# A nanobody against an archaeal nucleotidyltransferase domain-containing protein

A phenylalanine on a target helix was the landmark of this site, with three side chains of the starting nanobody (VHH) gathered around it. The target was a nucleotidyltransferase domain-containing protein from Candidatus Pacearchaeota archaeon. All structures and binding outcomes here were computed, and none was backed by experiment.

Target sequence: MSKKIPNIEKILDFKEFLDDIVLVTGSYANNKQTSKSDIDLVIITKEDPFKKQKLIDNLTSLFLPKFHPIVISYKDFIEMLLDTKENYGKEIFKNRLLFRNSRRYYELIKEAVKNGFRG

Starting nanobody: QVQLQESGGGLEQAGDSLRLSCAASGLTVSDYAMGWFRQAPGKEREFVAYIYGSDGSTYYTNSVKGRFTISRDNAKNTVYLQMNSLKPEDTAVYYCARLISYSAEGNRRLVSYWGQGTQVTVSS

Modelled complex:
């Protein structure tokens, strides 16, 4: 089954995110979306996440359905996986649809496992 | 384990100043985006300010710009919020936080750790 996420191609065509992990979580990732559902977009980057957050906010600001984009660093993602408490990084791990740089995503998972992450 | 402990809250009059402190353990404050949120009675917890990066870049919500200053002391592993020109609408419980992102407006999932909170009350 090919998953269709409205307007995802416009994000993927934007070369500023070429080197980043791009994924969707939430209802669009597990096929439980409704006509009122927002799209939970995640970009995981080794660059400055705050600068990139401003870029994705601007790019998606007028899209329908509405996007809720979150940009996080590689470091924060790994740390969230390693934390003992539930958090957004673990939510991503449990429910994601990968669109770009899936090899790097799994490299981050491997790094987390090396440091104690057990899923 | 990560712990964030706020102190310095109290009762002030409008126009006064107050400095809040957030002592951190289990993390190094200079490695993360650290910030302050506040929650007024009957309202959702809202973003106030954060400090990020090795250069100490700062961001503020519009209602506090020019009045509040966030800073940190890396040797003491402590984040500060200097609150000048206090107004009654600044009355809230103030929470120290470690942020994962700043742009999800008012969304608690942007915060990985919360402090216990310190009460600030500003009377007219």

Numbering is sequential along each chain and follows no antibody scheme. Initially, binder Ala33, Tyr50, Tyr52 and Tyr102 all touched target Phe50, the first three from CDR1 and CDR2. In CDR3, Arg98 paired with target Asp76 and Glu79, while Ile100 lay against target Ile72, Asp76 and Met80. Each variant was made from the current lead, beginning with this design.

## Y50L

Predicted binding dropped with Y50L. Binder Tyr50, in CDR2, had rested against target Phe50, and the leucine variant could not be placed reliably. Leucine is hydrophobic but lacks a flat ring, which may have mattered beside phenylalanine.

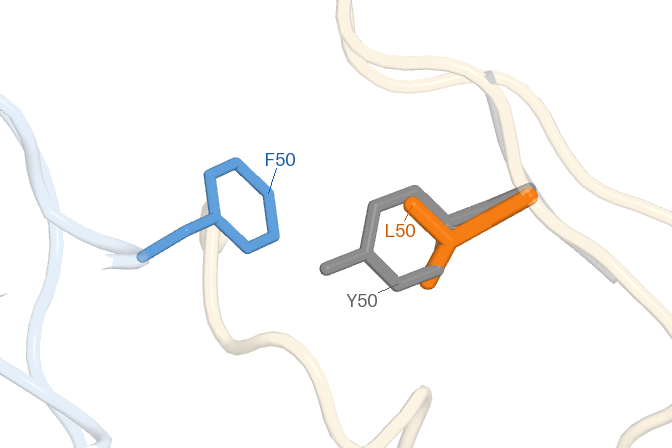
Y50L laid onto the earlier pose, with the old side chain gray, the new one orange and target Phe50 blue. In every panel, a dashed line is a polar contact in that particular model; the discussion ignores those that don't recur across predictions.

## R98Y

R98Y greatly hindered predicted binding. Binder Arg98 had formed salt bridges with target Asp76 and Glu79; with tyrosine, no trustworthy complex emerged. A neutral ring probably could not replace a positive charge facing two carboxylates.

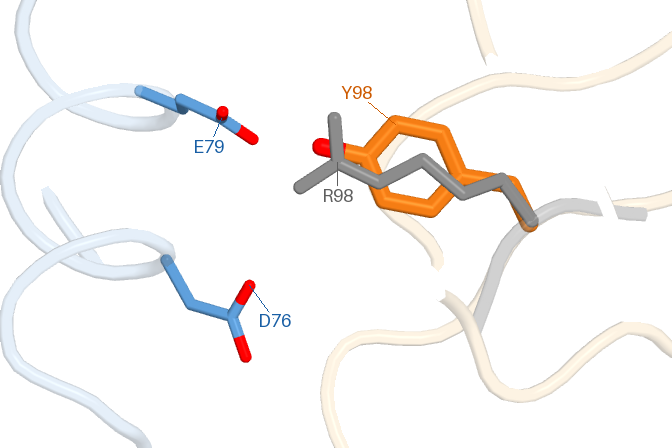
R98Y beside target Asp76 and Glu79.

## Y102V

With Y102V in place, modelled binding was about the same as for the current lead, which was retained. Valine touched target Phe50 and Gln53 as tyrosine had, suggesting that this CDR3 position did not need a ring. Elsewhere, binder Arg109 gained a salt bridge to target Glu91, and binder Ile100 lost contact with target Asp76.

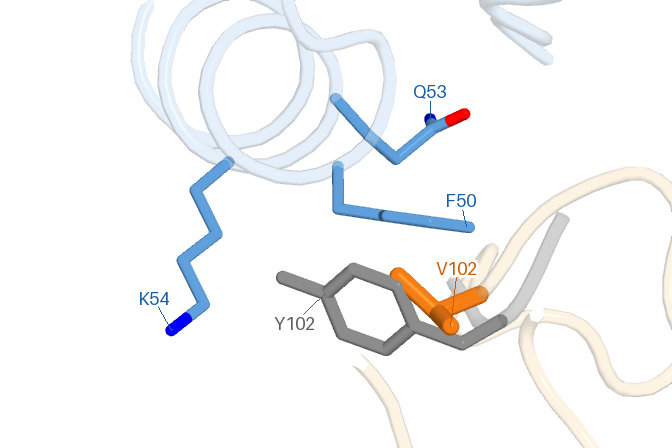
Y102V with target Phe50, Gln53 and Lys54.

## Y50W+Y102Q

I read Y50W+Y102Q as a loss for predicted binding. Both binder tyrosines had touched target Phe50, with Tyr102 also reaching target Gln53, and the variant's placement was uncertain. Tryptophan's bulk or glutamine's polarity could have been responsible.

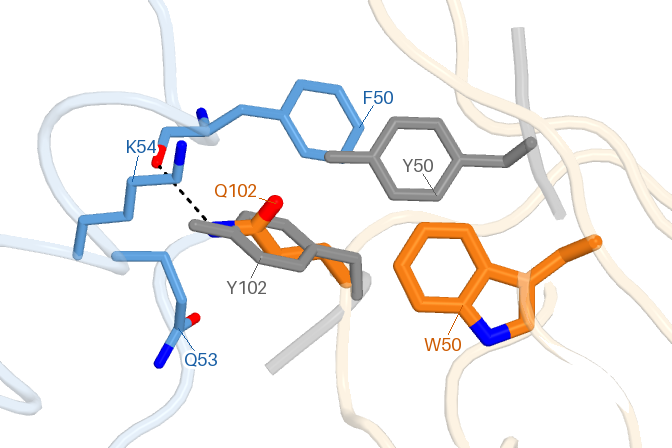
Y50W+Y102Q with target Phe50, Gln53 and Lys54.

## Y32H

The Y32H variant's computed affinity was lower than the current lead's. Binder Tyr32, in CDR1, had hydrogen-bonded to target Glu79. The shorter histidine may have lacked the reach, though there was no dependable pose in which to check.

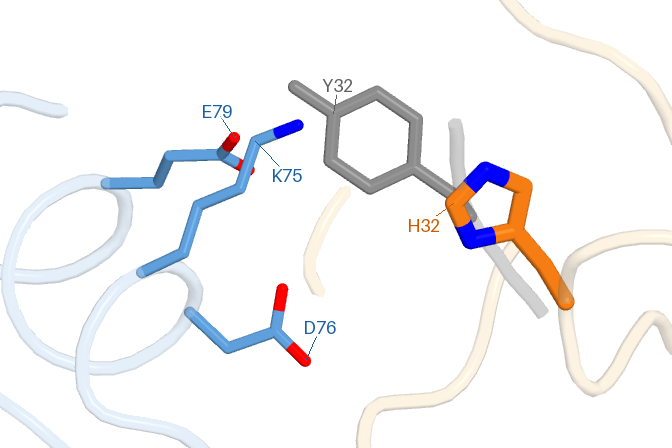
Y32H near target Lys75, Asp76 and Glu79.

## S103H

Predicted binding improved under S103H, and this variant became the current lead. Binder Ser103, in CDR3, had touched target Gln53 and hydrogen-bonded to target Asp57. Histidine hydrogen-bonded to both and lay against target Gln53 and Ile70, so its polar ring plausibly suited this partly polar, partly hydrophobic spot.

Binder Tyr102 also gained a hydrogen bond to target Asp57, and binder Arg109 a salt bridge to target Glu91, while binder Ile100 parted from target Asp76.

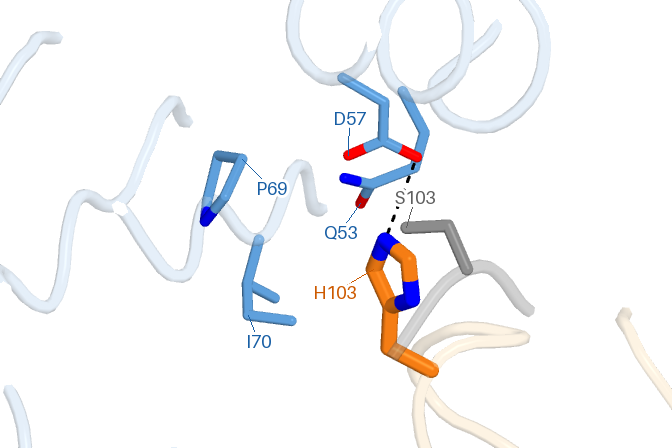
S103H among target Gln53, Asp57, Pro69 and Ile70.

## E105L

Given E105L, expected binding fell. Neither glutamate nor leucine at this CDR3 position made a consistent contact with the target, so the contacts did not explain the decline.

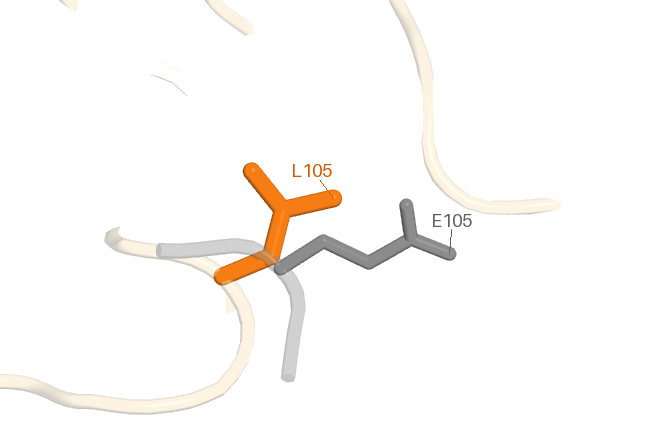
E105L, with no target residue close enough to draw.

## G53K+S101Q

G53K+S101Q severely hindered modelled binding. Binder Gly53 had grazed target Phe50, and binder Ser101 had sat against target Ile70. The variant found no convincing position on the target. Both mutations enlarged small residues at the interface, so crowding at either was plausible.

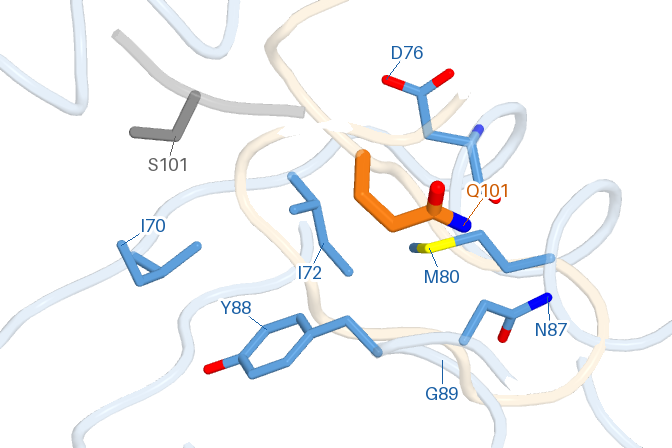
S101Q laid onto the earlier pose, with target Ile70, Ile72, Asp76, Met80 and Tyr88 among the residues drawn.

## A104P

With A104P, predicted binding was far weaker than for the current lead. Binder Ala104 had no steady target partner, yet proline left the complex poorly defined. Proline restricts the backbone and may have distorted CDR3 next to His103.

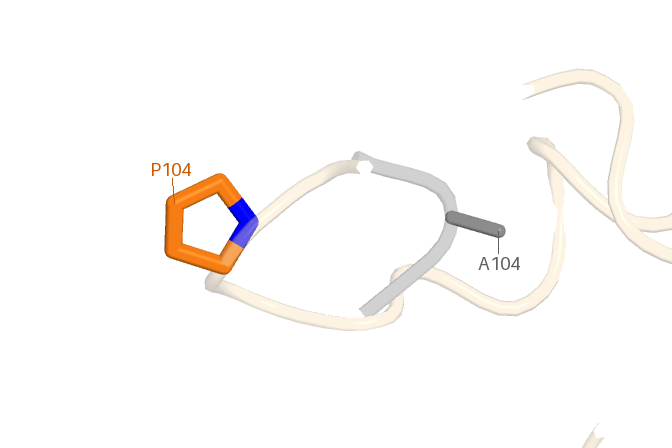
A104P laid onto the earlier pose, with no target residue near enough to show.

## Y52F

Y52F amounted to a large loss for computed binding. Binder Tyr52, in CDR2, had leaned on target Phe50 and Lys54, and phenylalanine gave no reliable arrangement. Only the hydroxyl was removed, which suggested that it mattered, although those packing contacts did not reveal why.

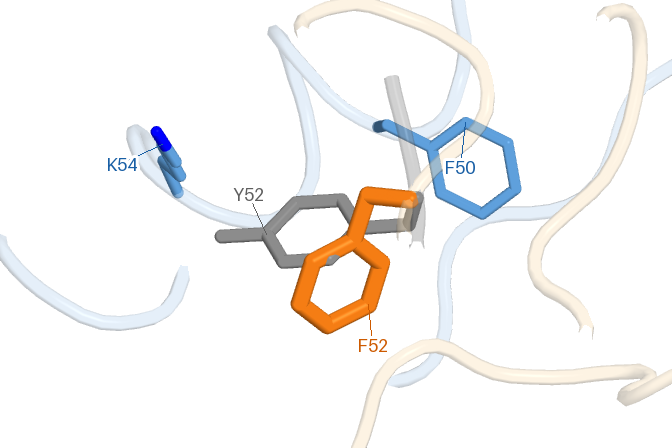
Y52F laid onto the earlier pose, beside target Phe50 and Lys54.

## Y52R+R109D

The Y52R+R109D variant's predicted affinity was far below the current lead's. Binder Tyr52 had contacted target Phe50 and Lys54, while binder Arg109 had touched target Tyr88 and paired with target Glu91. No credible pose remained. Either new charge could have been repelled, arginine by target lysines or aspartate by the glutamate.

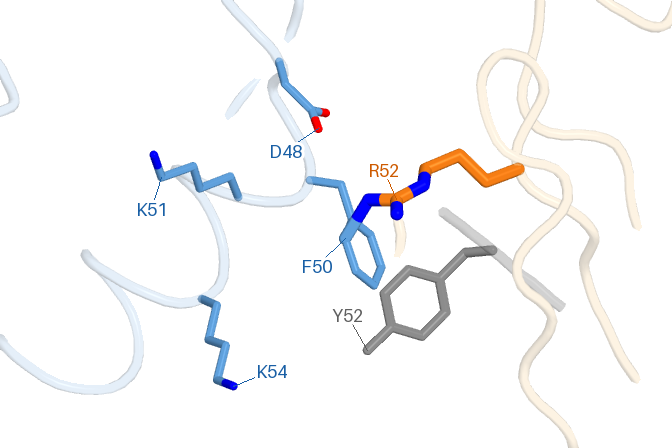
Y52R with target Asp48, Phe50, Lys51 and Lys54.

## L99M+R108F

Modelled binding improved under L99M+R108F, and both mutations joined S103H in the current lead. Neither CDR3 position held a steady target contact before or after. The contacts thus left the gain unexplained, and neither mutation could be credited alone.

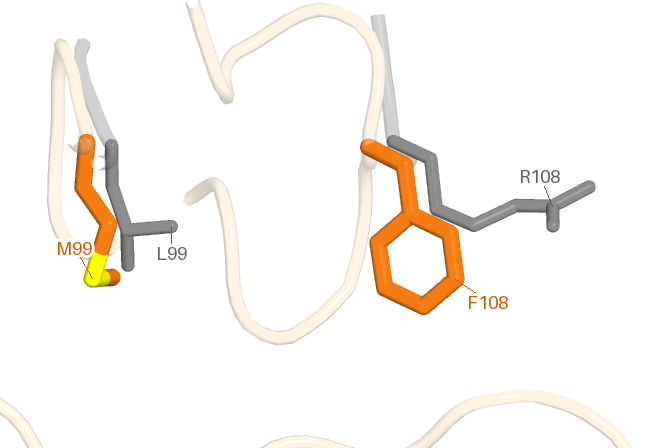
L99M+R108F, with no target residue within drawing distance.

## S101G

Predicted binding dropped sharply with S101G. In the current lead, binder Ser101 hydrogen-bonded to target Gln53; the glycine variant could not be positioned with confidence. Losing the whole side chain may have left a gap or made CDR3 too flexible.

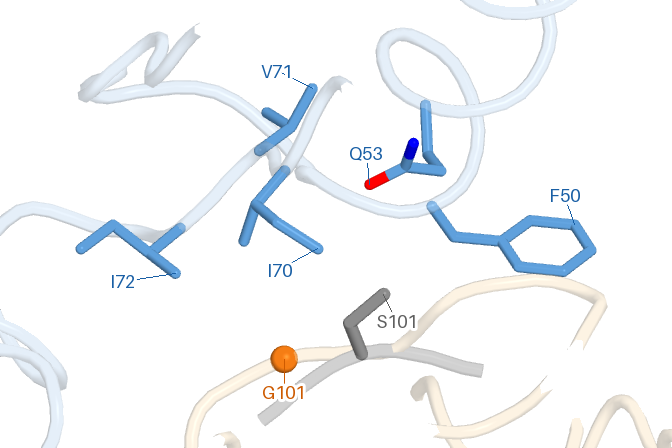
S101G with target Phe50, Gln53, Ile70, Val71 and Ile72.

## R109Y

R109Y greatly helped predicted binding and was carried forward. Binder Arg109 had formed a salt bridge with target Glu91, whereas tyrosine made no lasting target contact.

The nanobody shifted, however. Its Tyr52 now met target Lys51, its Met99 met target Phe50, and its Ser101 hydrogen-bonded to the backbone of target Val71. Binder Tyr32 lost its bond to target Glu79, and binder Tyr102 its packing against target Phe50 and Gln53. The benefit probably came indirectly, through this repositioning.

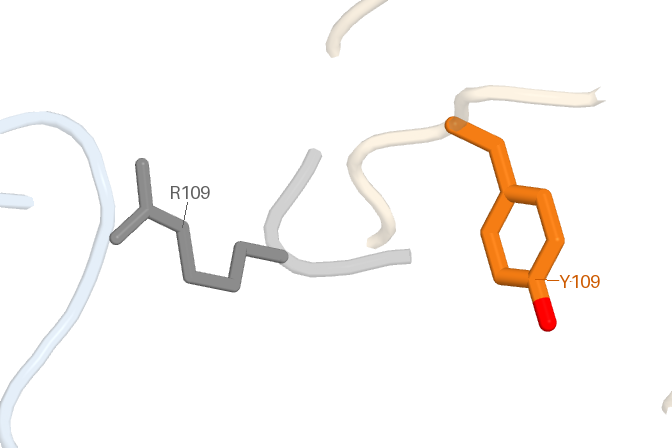
R109Y, with the old binder laid onto the new pose and no target residue close enough to draw.

## M99W

With M99W in place, expected binding was much weaker than for the current lead. Binder Met99 had nestled against target Phe50, and tryptophan yielded no well-defined complex. A large, rigid ring system presumably did not fit where flexible methionine had.

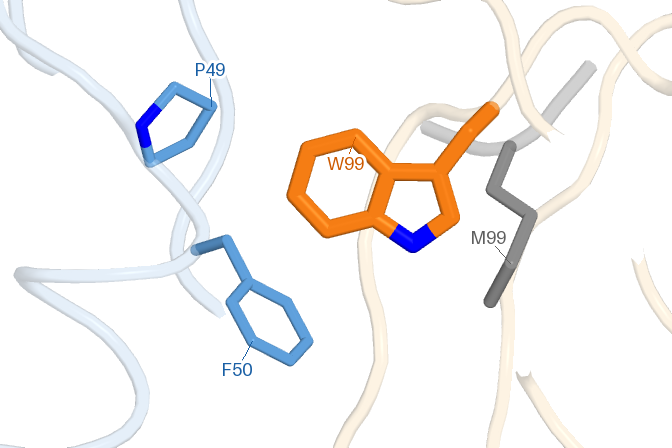
M99W beside target Pro49 and Phe50.

## S101A+E105L

I counted S101A+E105L as a gain for predicted binding, and both mutations entered the current lead. Binder Ser101 had hydrogen-bonded to target Gln53 and the Val71 backbone; alanine only brushed target Phe50, Ile70, Val71 and Ile72. Binder Glu105 had formed a salt bridge with target Lys66; leucine lightly touched target Asp57 and Ser61. Binder Ile100 gained packing against target Ile72.

Alanine may have suited its largely hydrophobic surroundings without glycine's flexibility. E105L alone had been unfavorable, but in an earlier lead before the pose shifted, so the credit could not be divided.

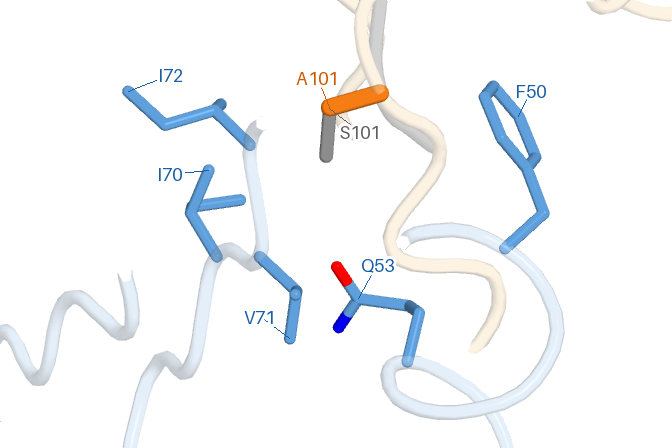
S101A among target Phe50, Gln53, Ile70, Val71 and Ile72.

## Y52E+I100D

Given Y52E+I100D, computed binding fell steeply. Binder Tyr52 had lain against target Asp48 and Phe50, and binder Ile100 against target Ile72, Asp76 and Met80. The variant had no reliable placement. Each mutation replaced a packing side chain with a negative charge near a target aspartate, so either could have done the damage.

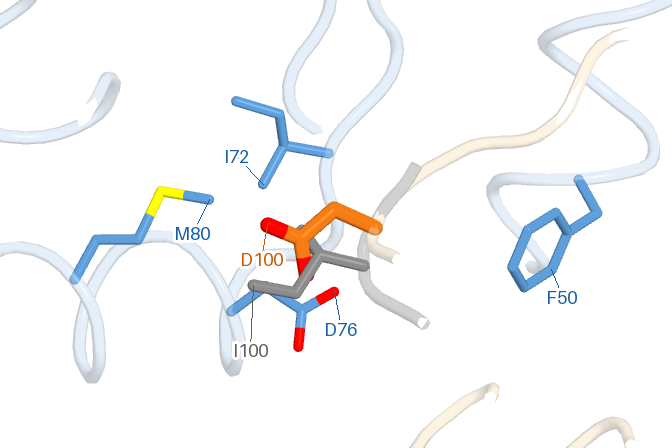
I100D with target Phe50, Ile72, Asp76 and Met80.

## I100V+L110F

I100V+L110F strongly hindered predicted binding. Binder Val100 kept isoleucine's target partners, Ile72, Asp76 and Met80. Binder Phe110 kept leucine's contact with target Tyr88 and added target Ile70, and binder Tyr32 gained packing against target Lys75.

However, binder His103 lost target Ile70, and binder Phe108 lost target Tyr88. The new ring may have displaced these neighbors, or valine may have filled its space less well.

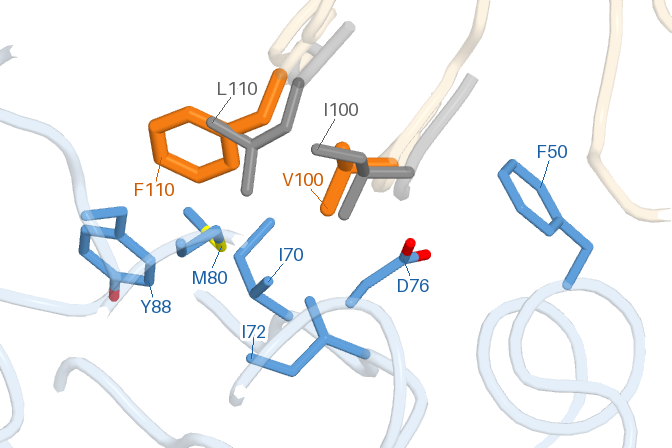
I100V+L110F with target Phe50, Ile70, Ile72, Asp76, Met80 and Tyr88.

## The final design

The best design overall carried L99M+S101A+S103H+E105L+R108F+R109Y, all in CDR3. Its predicted binding was far better than the starting nanobody's, and its interface was modelled with confidence.

Final sequence: QVQLQESGGGLEQAGDSLRLSCAASGLTVSDYAMGWFRQAPGKEREFVAYIYGSDGSTYYTNSVKGRFTISRDNAKNTVYLQMNSLKPEDTAVYYCARMIAYHALGNFYLVSYWGQGTQVTVSS

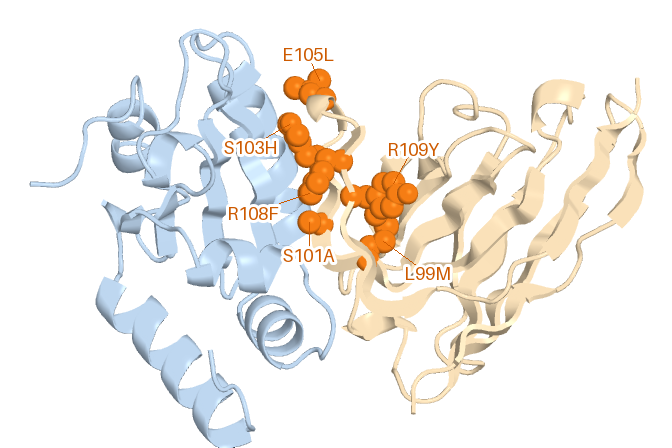
The final complex, with the target pale blue, the binder pale orange and the side chains that differ from the start as orange spheres.

## What this target wants from a binder

Around target Phe50, the predictions favored a collar of binder Ala33, Tyr50, Tyr52 and flexible Met99. At target Asp76 and Glu79 they favored the positive charge of binder Arg98, with hydrophobic binder Ile100 nearby over target Ile72 and Met80. Binder Tyr32, preferred to histidine, ended up hydrogen-bonded to target Lys75.

Along the target strand, the favored design used the polar ring of its His103 to cover target His68, Pro69 and Ile70 while hydrogen-bonding to target Asp57. Binder Phe108 lay against target His68, Ile70 and Tyr88, and binder Leu110 also met that tyrosine. Binder position 101 appeared to suit a small side chain, alanine or serine. At binder position 109, tyrosine was favored over arginine despite having no steady contact.

The predictions argued against the single binder mutations Y50L, Y52F, R98Y and M99W, and against glycine at 101 or proline at 104. Acidic residues facing target carboxylates and extra bulk at binder positions 53, 101 or 110 also looked unfavorable, though that evidence came only from paired mutations.